# A nanobody against a Digenea dynein light chain

A phenylalanine on a strand, with a second one two positions along, gives this site its aromatic character. The target is a dynein light chain from Digenea, possibly one domain of the protein, and the binder is a 118-residue nanobody. All structures and outcomes here are model predictions, untested by experiment.

Target sequence: MPDVKALILSAEMDFDMQDEALQVAAEAVDRCTAPEEIPGYIKREFDNKHDAPWHCVVGKNFYSYFTYETDKFIFFTLRGKDFLLYKTPK

Starting nanobody: QVQLQESGGGLVQAGGSLRLSCAASGTTFIINYMGWYRQAPGKERELVAGILRGGQTLYADSVKSRFTISRDNAKNTVYLQMNSLKPEDTAVYYCAAVVHRGSVQRYWGQGTQVTVSS

Co-folded model of the target and the binder:
Amino acid sequence: MPDVKALILSAEMDFDMQDEALQVAAEAVDRCTAPEEIPGYIKREFDNKHDAPWHCVVGKNFYSYFTYETDKFIFFTLRGKDFLLYKTPK
Amino acid sequence: QVQLQESGGGLVQAGGSLRLSCAASGTTFIINYMGWYRQAPGKERELVAGILRGGQTLYADSVKSRFTISRDNAKNTVYLQMNSLKPEDTAVYYCAAVVHRGSVQRYWGQGTQVTVSS
Repeated sequence: MPDVKALILSAEMDFDMQDEALQVAAEAVDRCTAPEEIPGYIKREFDNKHDAPWHCVVGKNFYSYFTYETDKFIFFTLRGKDFLLYKTPK
Repeated sequence: QVQLQESGGGLVQAGGSLRLSCAASGTTFIINYMGWYRQAPGKERELVAGILRGGQTLYADSVKSRFTISRDNAKNTVYLQMNSLKPEDTAVYYCAAVVHRGSVQRYWGQGTQVTVSS
């Protein structure tokens, strides 16, 4: 089981789904060798499990502005990286 | 627009202490996340400590038990008490804030230098 030491910086999301986001992000960090692969890994996992389309941004210094579906947004820090994950309406 | 101003940096001998402060202006909202990051020459910026408005904290392993983050929500101000300082703690320390109003925006301060002499 990956060590999920994280801090949820902002979220509008069910608690179970928040936990899943942290676990999938930890898995992505462990499995991906190149950092640019991490957002795609997380997006594909969420698209497969939770109705597409999801969007993921990973980094240390970025600005964002976006619209998201009710209760389908999380922004968190894990292993020194910031993660933004959200779903848009179809 | 949120603006962050750090203070409290300086030169200190190993084993000493410093207290950093960072005040946010340009908003009347209580900022949800505030944190401290640091960057030493030739290294990437790294998380030192973060705190949510509800008091939940996260620390880098390298500073655990020596540094304490706290905040004053009424002032949108975050503090970092740094004890038992080591030369390895030498870096520019940056304050950060995350604001969520329709979207997520992260803001950075200009940084304050901390130098720990051996």

Numbering runs sequentially along each chain, without an antibody scheme. At the start, the nanobody's CDR1 and CDR2 loops lie along the target's Leu7 and Leu9, while CDR3 reaches its Phe73, Phe75, Tyr68, Glu12 and Asp82. Each mutant edits the running best nanobody and is compared with it.

## The Leu7 strand and Asp82

Y33A+L52N is predicted to boost binding greatly and becomes the running best. In CDR1, Ala33 keeps the tyrosine's contact with target Leu9 but gives up Leu7. In CDR2, Asn52 rests on Leu7 as the leucine did, and its amide adds a hydrogen bond to the target's Ile8 backbone. Nearby, binder Asn32 moves its hydrogen bond from Leu9 to Ser10. Polar pairing with the strand plausibly helps, though the two edits' shares are unknown.

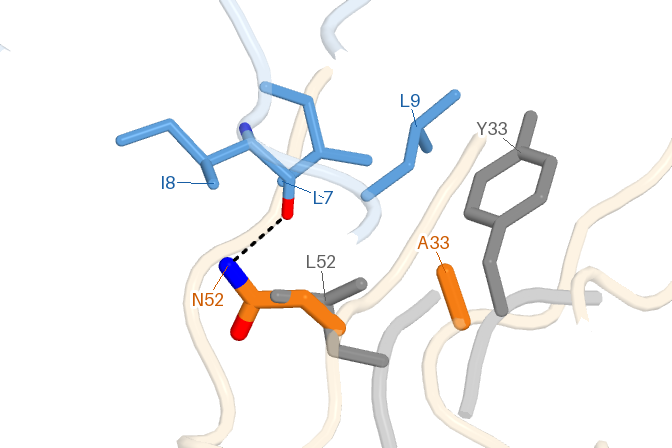
Y33A+L52N beside target Leu7, Ile8 and Leu9, with old side chains gray, new ones orange and target residues blue. Each close-up shows one of several predicted models, with close polar atoms joined by dashes; the text counts only contacts that most of the models share.

With G50D+R106T, predicted affinity falls sharply, and the model cannot place the nanobody reliably. Gly50 in CDR2 only grazed target Leu7, while Arg106 in CDR3 formed a salt bridge with target Asp82. Either an acid near the leucine or the missing positive charge could be responsible.

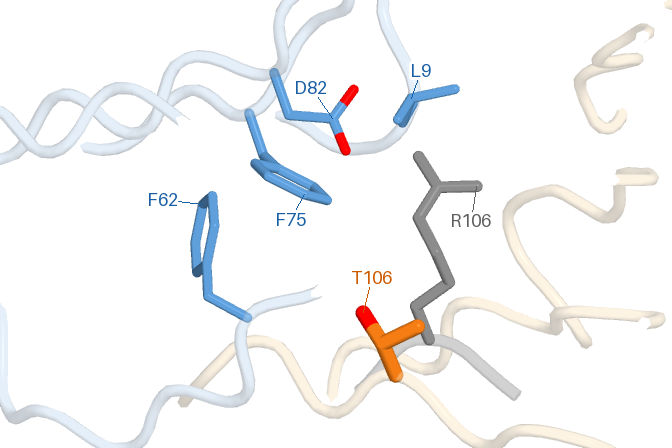
R106T near target Leu9, Phe75 and Asp82.

N52W is far less likely to bind, by the model, and yields no trustworthy complex. Tryptophan probably cannot fit where the small amide meets the target's Leu7 and Ile8 backbone.

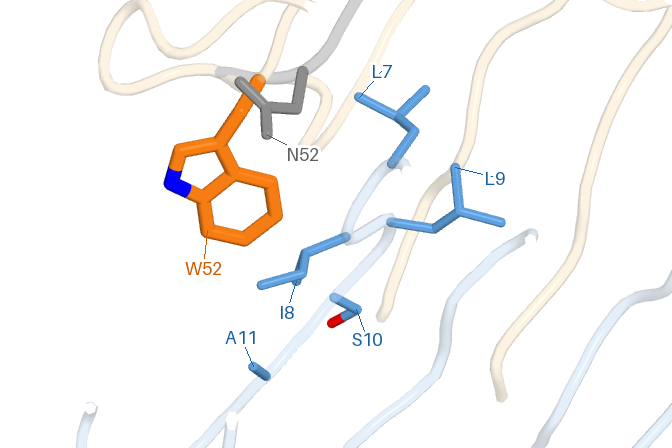
N52W beside target Leu7, Ile8 and Leu9.

L58F, in CDR2, is expected to hurt. Leu58 lies across target Lys5, Ala6 and Leu7, whereas phenylalanine reaches only Leu7, suggesting that a rigid ring follows this stretch poorly.

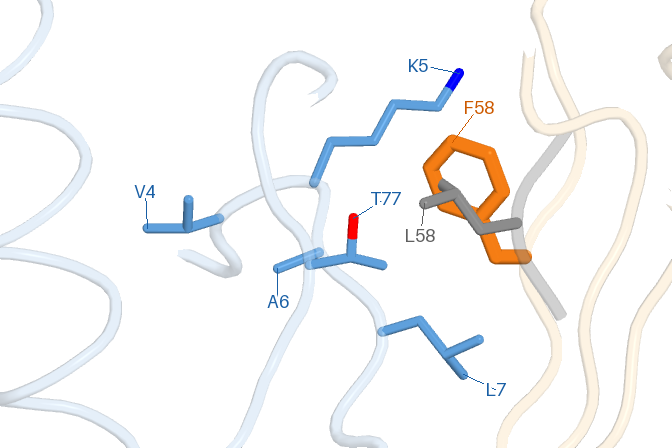
L58F near target Lys5, Ala6 and Leu7.

## Tyr68 and the surrounding surface

H100R, in CDR3, leaves computed binding about level and is not kept. Like histidine, arginine hydrogen-bonds to target Tyr68 and leans on Tyr68 and Phe73. It gains a salt bridge with Glu12 but loses the hydrogen bond to Ser10, and these changes may cancel.

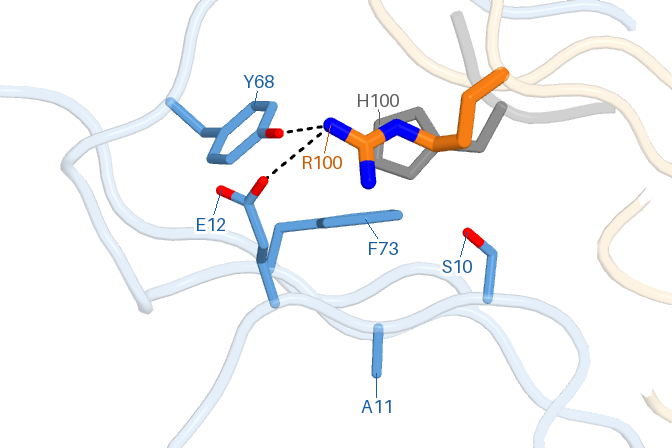
H100R among target Ser10, Glu12, Tyr68 and Phe73.

G102Y also makes little predicted difference and is set aside. At this CDR3 position, glycine skims target Phe66, and tyrosine merely brushes Tyr65 and Phe66. Binder Ser103 and Gln105 gain hydrogen bonds to the target's Ser64 backbone, while binder Gln56 loses its hold on Ala6 and Leu7.

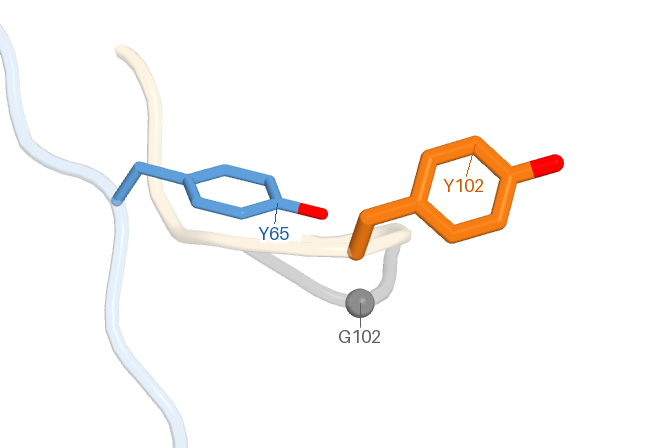
G102Y beside target Tyr65.

## The Ile8 backbone and the Phe75 patch

Computed binding goes down steeply with N52K, for which no dependable arrangement emerges. Lysine can donate hydrogen bonds, but it is long and charged. Together with the tryptophan result, this suggests that the spot beside target Leu7 and Ile8 suits a compact, neutral side chain.

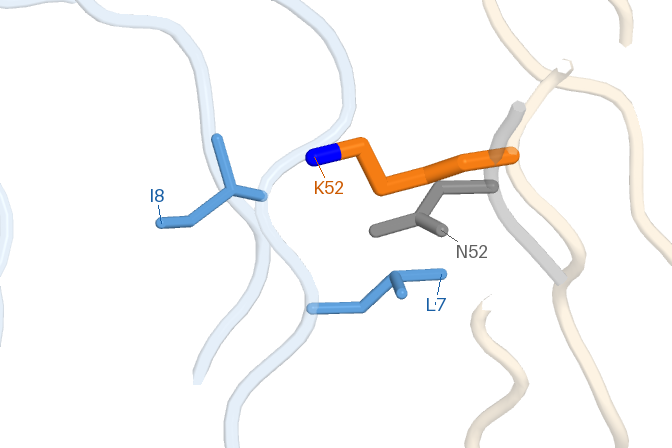
N52K next to target Leu7 and Ile8.

L58I+R106Y is predicted to diminish binding. Ile58 touches the same target residues as leucine, though binder Gln56 loses its contacts. Tyr106 lies against target Phe75 and hydrogen-bonds to Asp82 in place of the salt bridge. The lost charge pairing is a plausible cause, but the isoleucine may contribute.

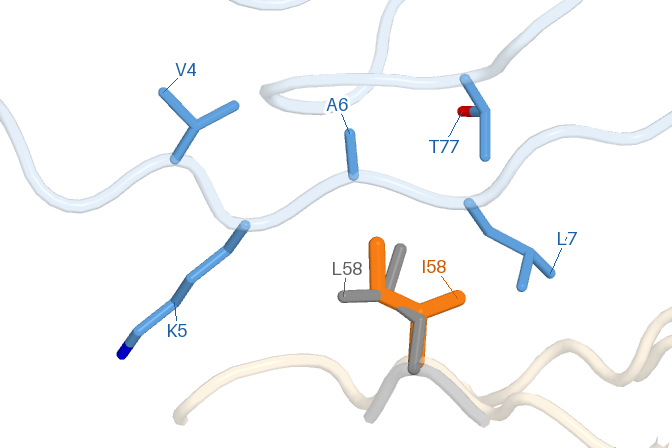
L58I near target Lys5, Ala6 and Leu7.

G50F+R106Q is expected to hurt badly, and the model settles on no credible complex. A ring replaces the glycine near target Leu7, and neutral glutamine cannot form a salt bridge with Asp82. Either could matter.

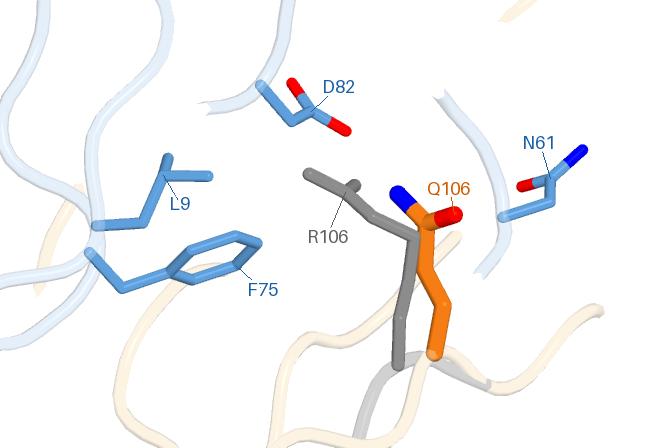
R106Q near target Leu9, Phe75 and Asp82.

For V98G+V104P, both in CDR3, predicted affinity drops a long way. Val98 covers target Leu9 and Phe75, but glycine hardly reaches Leu9. Pro104 retains the valine's contacts with Phe73 and Phe75, and adds Phe66 and a backbone hydrogen bond to Ser64. Binder Asn52 loses its grip on the strand, so stripping hydrophobic cover or stiffening the loop may disturb the wider fit.

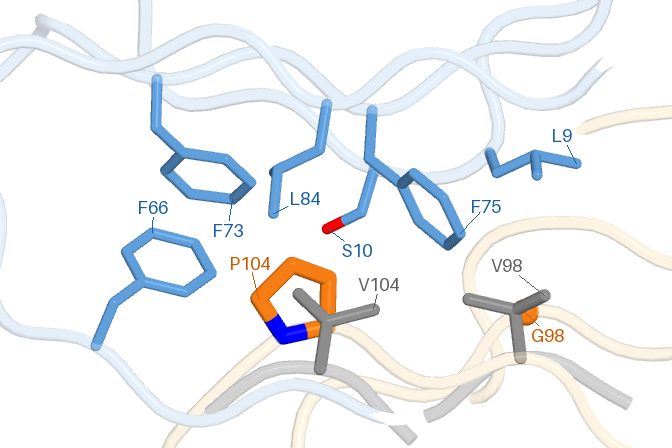
V98G+V104P among target Leu9, Phe66, Phe73 and Phe75.

## Around Asp82 and Glu12

R106K is more likely to bind, by the model, and becomes the running best. Lysine preserves the salt bridge with target Asp82, and neighbouring binder Gln105 gains a hydrogen bond to the Ser64 backbone. That bond also appears with G102Y, to no net benefit, so the contacts do not fully explain the gain.

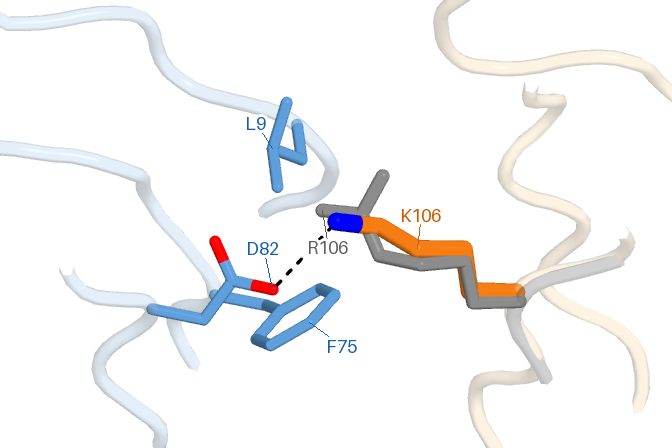
R106K near target Leu9, Phe75 and Asp82.

Computed binding goes down with G50W+H100L. Trp50 reaches target Leu9, which glycine did not. Leu100 still touches Glu12 and Phe73 but cannot make the histidine's hydrogen bonds to Ser10 and Tyr68. Losing these may be the cost, although the bulky tryptophan is also a suspect.

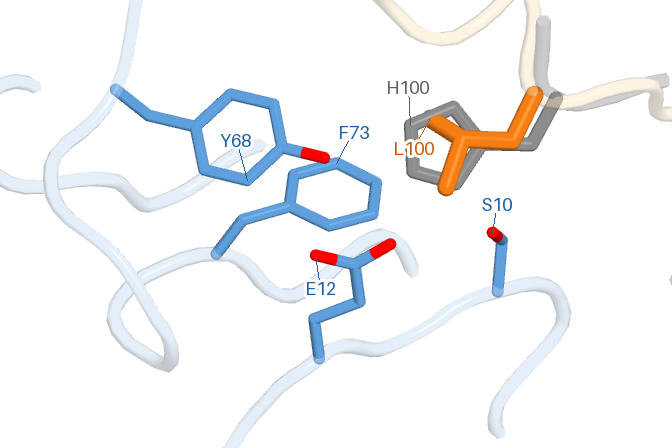
H100L among target Ser10, Glu12, Tyr68 and Phe73.

N32D+H100K is expected to help, and both edits join the running best. In CDR1, Asp32 hydrogen-bonds to target Ser10, which the asparagine by now only rests against. Lys100 gives up the histidine's Ser10 bond, keeps Tyr68 and Phe73, and forms a salt bridge with Glu12. Arginine made that bridge without a gain, so the pair may work by serving both Ser10 and Glu12, though neither edit is tested alone.

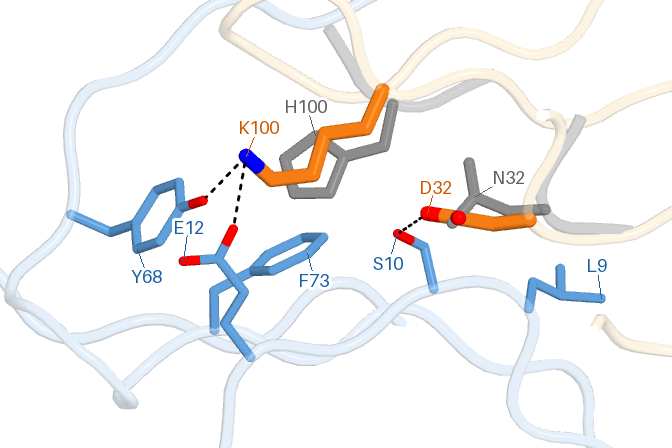
N32D+H100K near target Ser10, Glu12, Tyr68 and Phe73.

## The phenylalanine pair and the Lys5 stretch

V104Y+Q105I is predicted to diminish binding severely. Tyr104 leaves target Phe75 for Ser10 and Tyr68, while binder Lys100 loses its packing against Tyr68 and Phe73, as if crowded out. Next door in CDR3, Ile105 drops the glutamine's bond to the target's Ser64 backbone and finds no lasting partner.

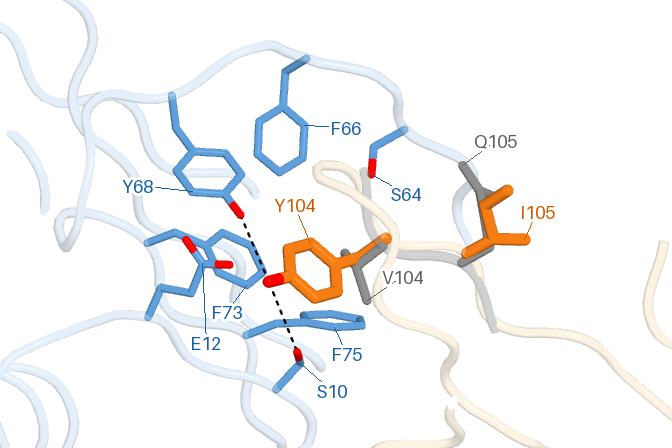
V104Y+Q105I among target Ser64, Tyr68, Phe73 and Phe75.

Predicted affinity falls with V98D. Aspartate still touches target Leu9 but loses Phe75. A carboxylate is costly to shield from water, which probably makes it a poor match for this oily patch.

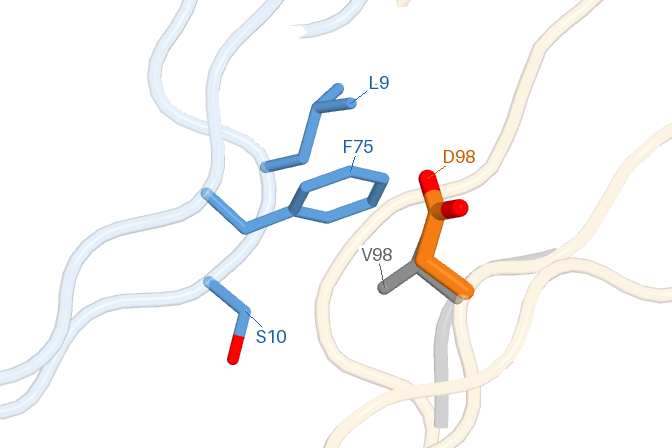
V98D beside target Leu9 and Phe75.

I51T+V104I is less likely to bind, by the model. Position 51, in CDR2, has only marginal contact with target Leu7 either way. Ile104 keeps Phe73 and Phe75 and picks up Phe66, which binder Ser103 loses. These contacts offer no clear reason for the decline.

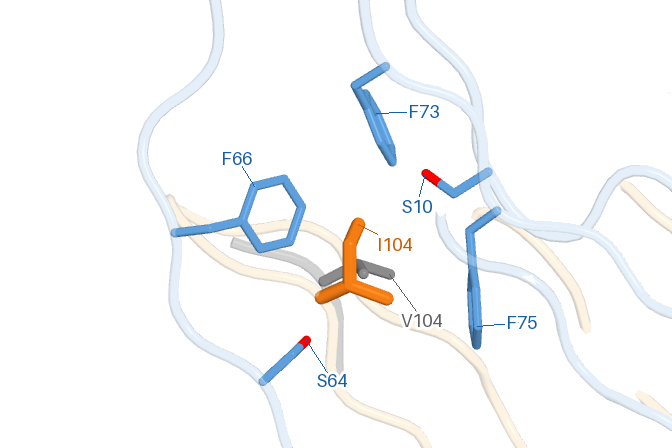
V104I among target Phe66, Phe73 and Phe75.

With A33G+L58F, computed binding drops heavily. Gly33 exchanges the alanine's packing on target Leu9 for a hydrogen bond between backbones, and Phe58 keeps Lys5 and Leu7 but misses Ala6. L58F alone cost less in an earlier design, hinting that the alanine's methyl group matters too.

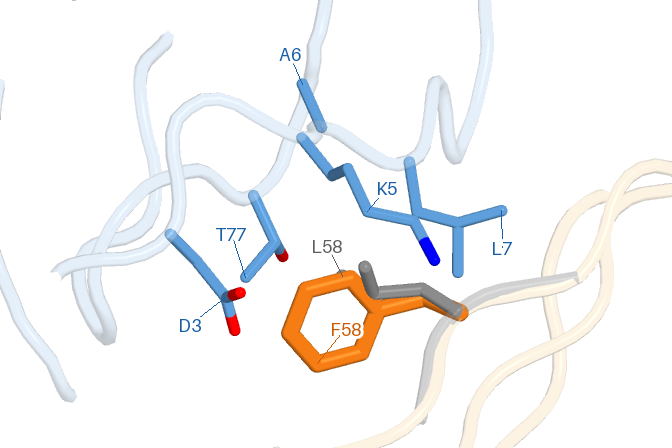
L58F beside target Lys5, Ala6 and Leu7.

L58G+G102S is expected to hurt. Gly58 gives up the leucine's packing along target Lys5, Ala6 and Leu7, while Ser102, like the glycine before it, only skims the target's aromatic loop. The missing leucine seems the likelier cause.

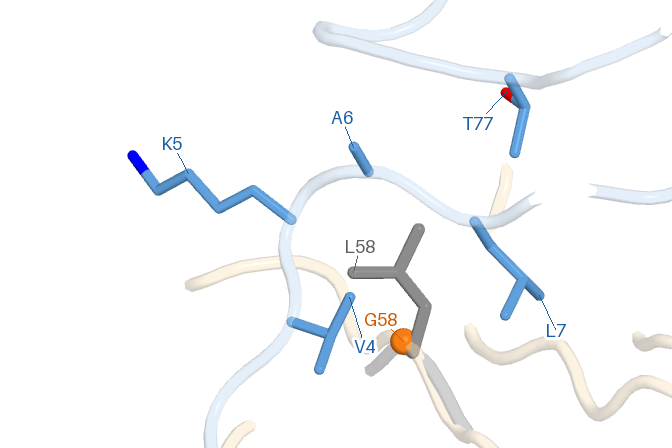
L58G near target Val4, Lys5, Ala6 and Leu7.

T57Y+V104R is far less likely to bind, by the model. Position 57, in CDR2, scarcely meets target Leu7 before or after. Arg104 abandons Phe75 to bond with Ser10, Tyr68 and Glu12. The nanobody shifts, and its Lys100 loses Tyr68 and Phe73, suggesting that the two long, positive side chains compete for one spot.

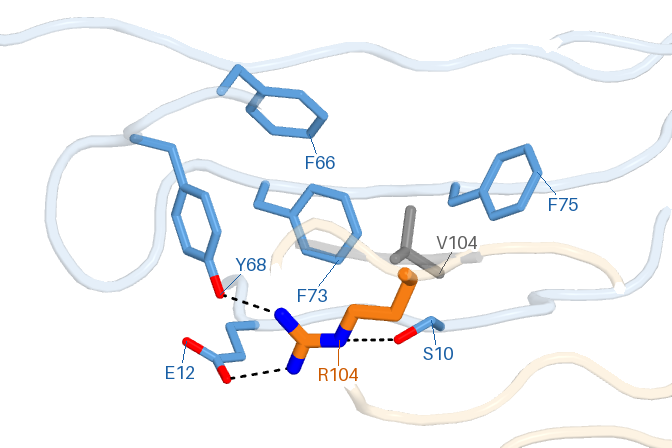
V104R among target Ser10, Glu12, Tyr68 and Phe73.

## What the target wants

The best design overall carries N32D+Y33A+L52N+H100K+R106K. It has a confidently modelled interface and is predicted to bind far better than the start.

Final nanobody: QVQLQESGGGLVQAGGSLRLSCAASGTTFIIDAMGWYRQAPGKERELVAGINRGGQTLYADSVKSRFTISRDNAKNTVYLQMNSLKPEDTAVYYCAAVVKRGSVQKYWGQGTQVTVSS

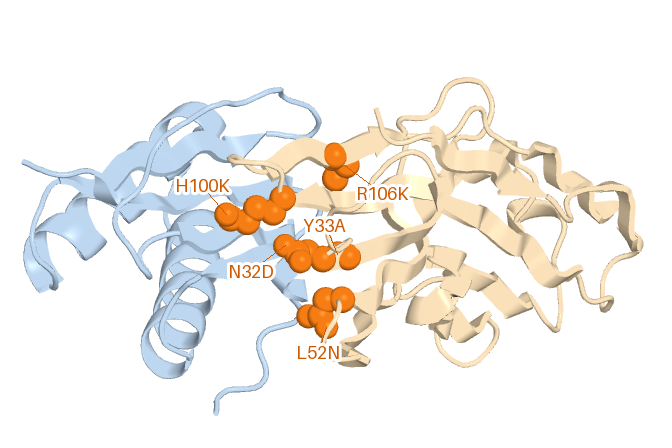
The final complex, with the target pale blue, the nanobody pale orange and side chains that differ from the start as orange spheres.

Along the target's Lys5 to Ser10 stretch, the predictions favor a close fit: binder Leu58 over Lys5, Ala6 and Leu7, Ala33 on Leu9, and short polar side chains, Asn52 and Asp32, bonding to the Ile8 backbone and Ser10. On the target's hydrophobic patch they favor small nonpolar residues, with binder Val98 on Leu9 and Phe75, and Val104 on Phe73 and Phe75.

Around that patch, the preferred design pairs binder Lys100 with target Glu12 and Tyr68, Lys106 with Asp82, and Gln105 with the Ser64 backbone. Its framework residues Glu44 and Asp61, never varied, form salt bridges with target Lys60 and Lys5.

The predictions argue against large side chains at binder position 52, a ring at 58 and an acid at 98. Replacing Gly50 or Val104, or removing the positive charge at 106, also looks unfavorable, though those edits only ever come paired with others.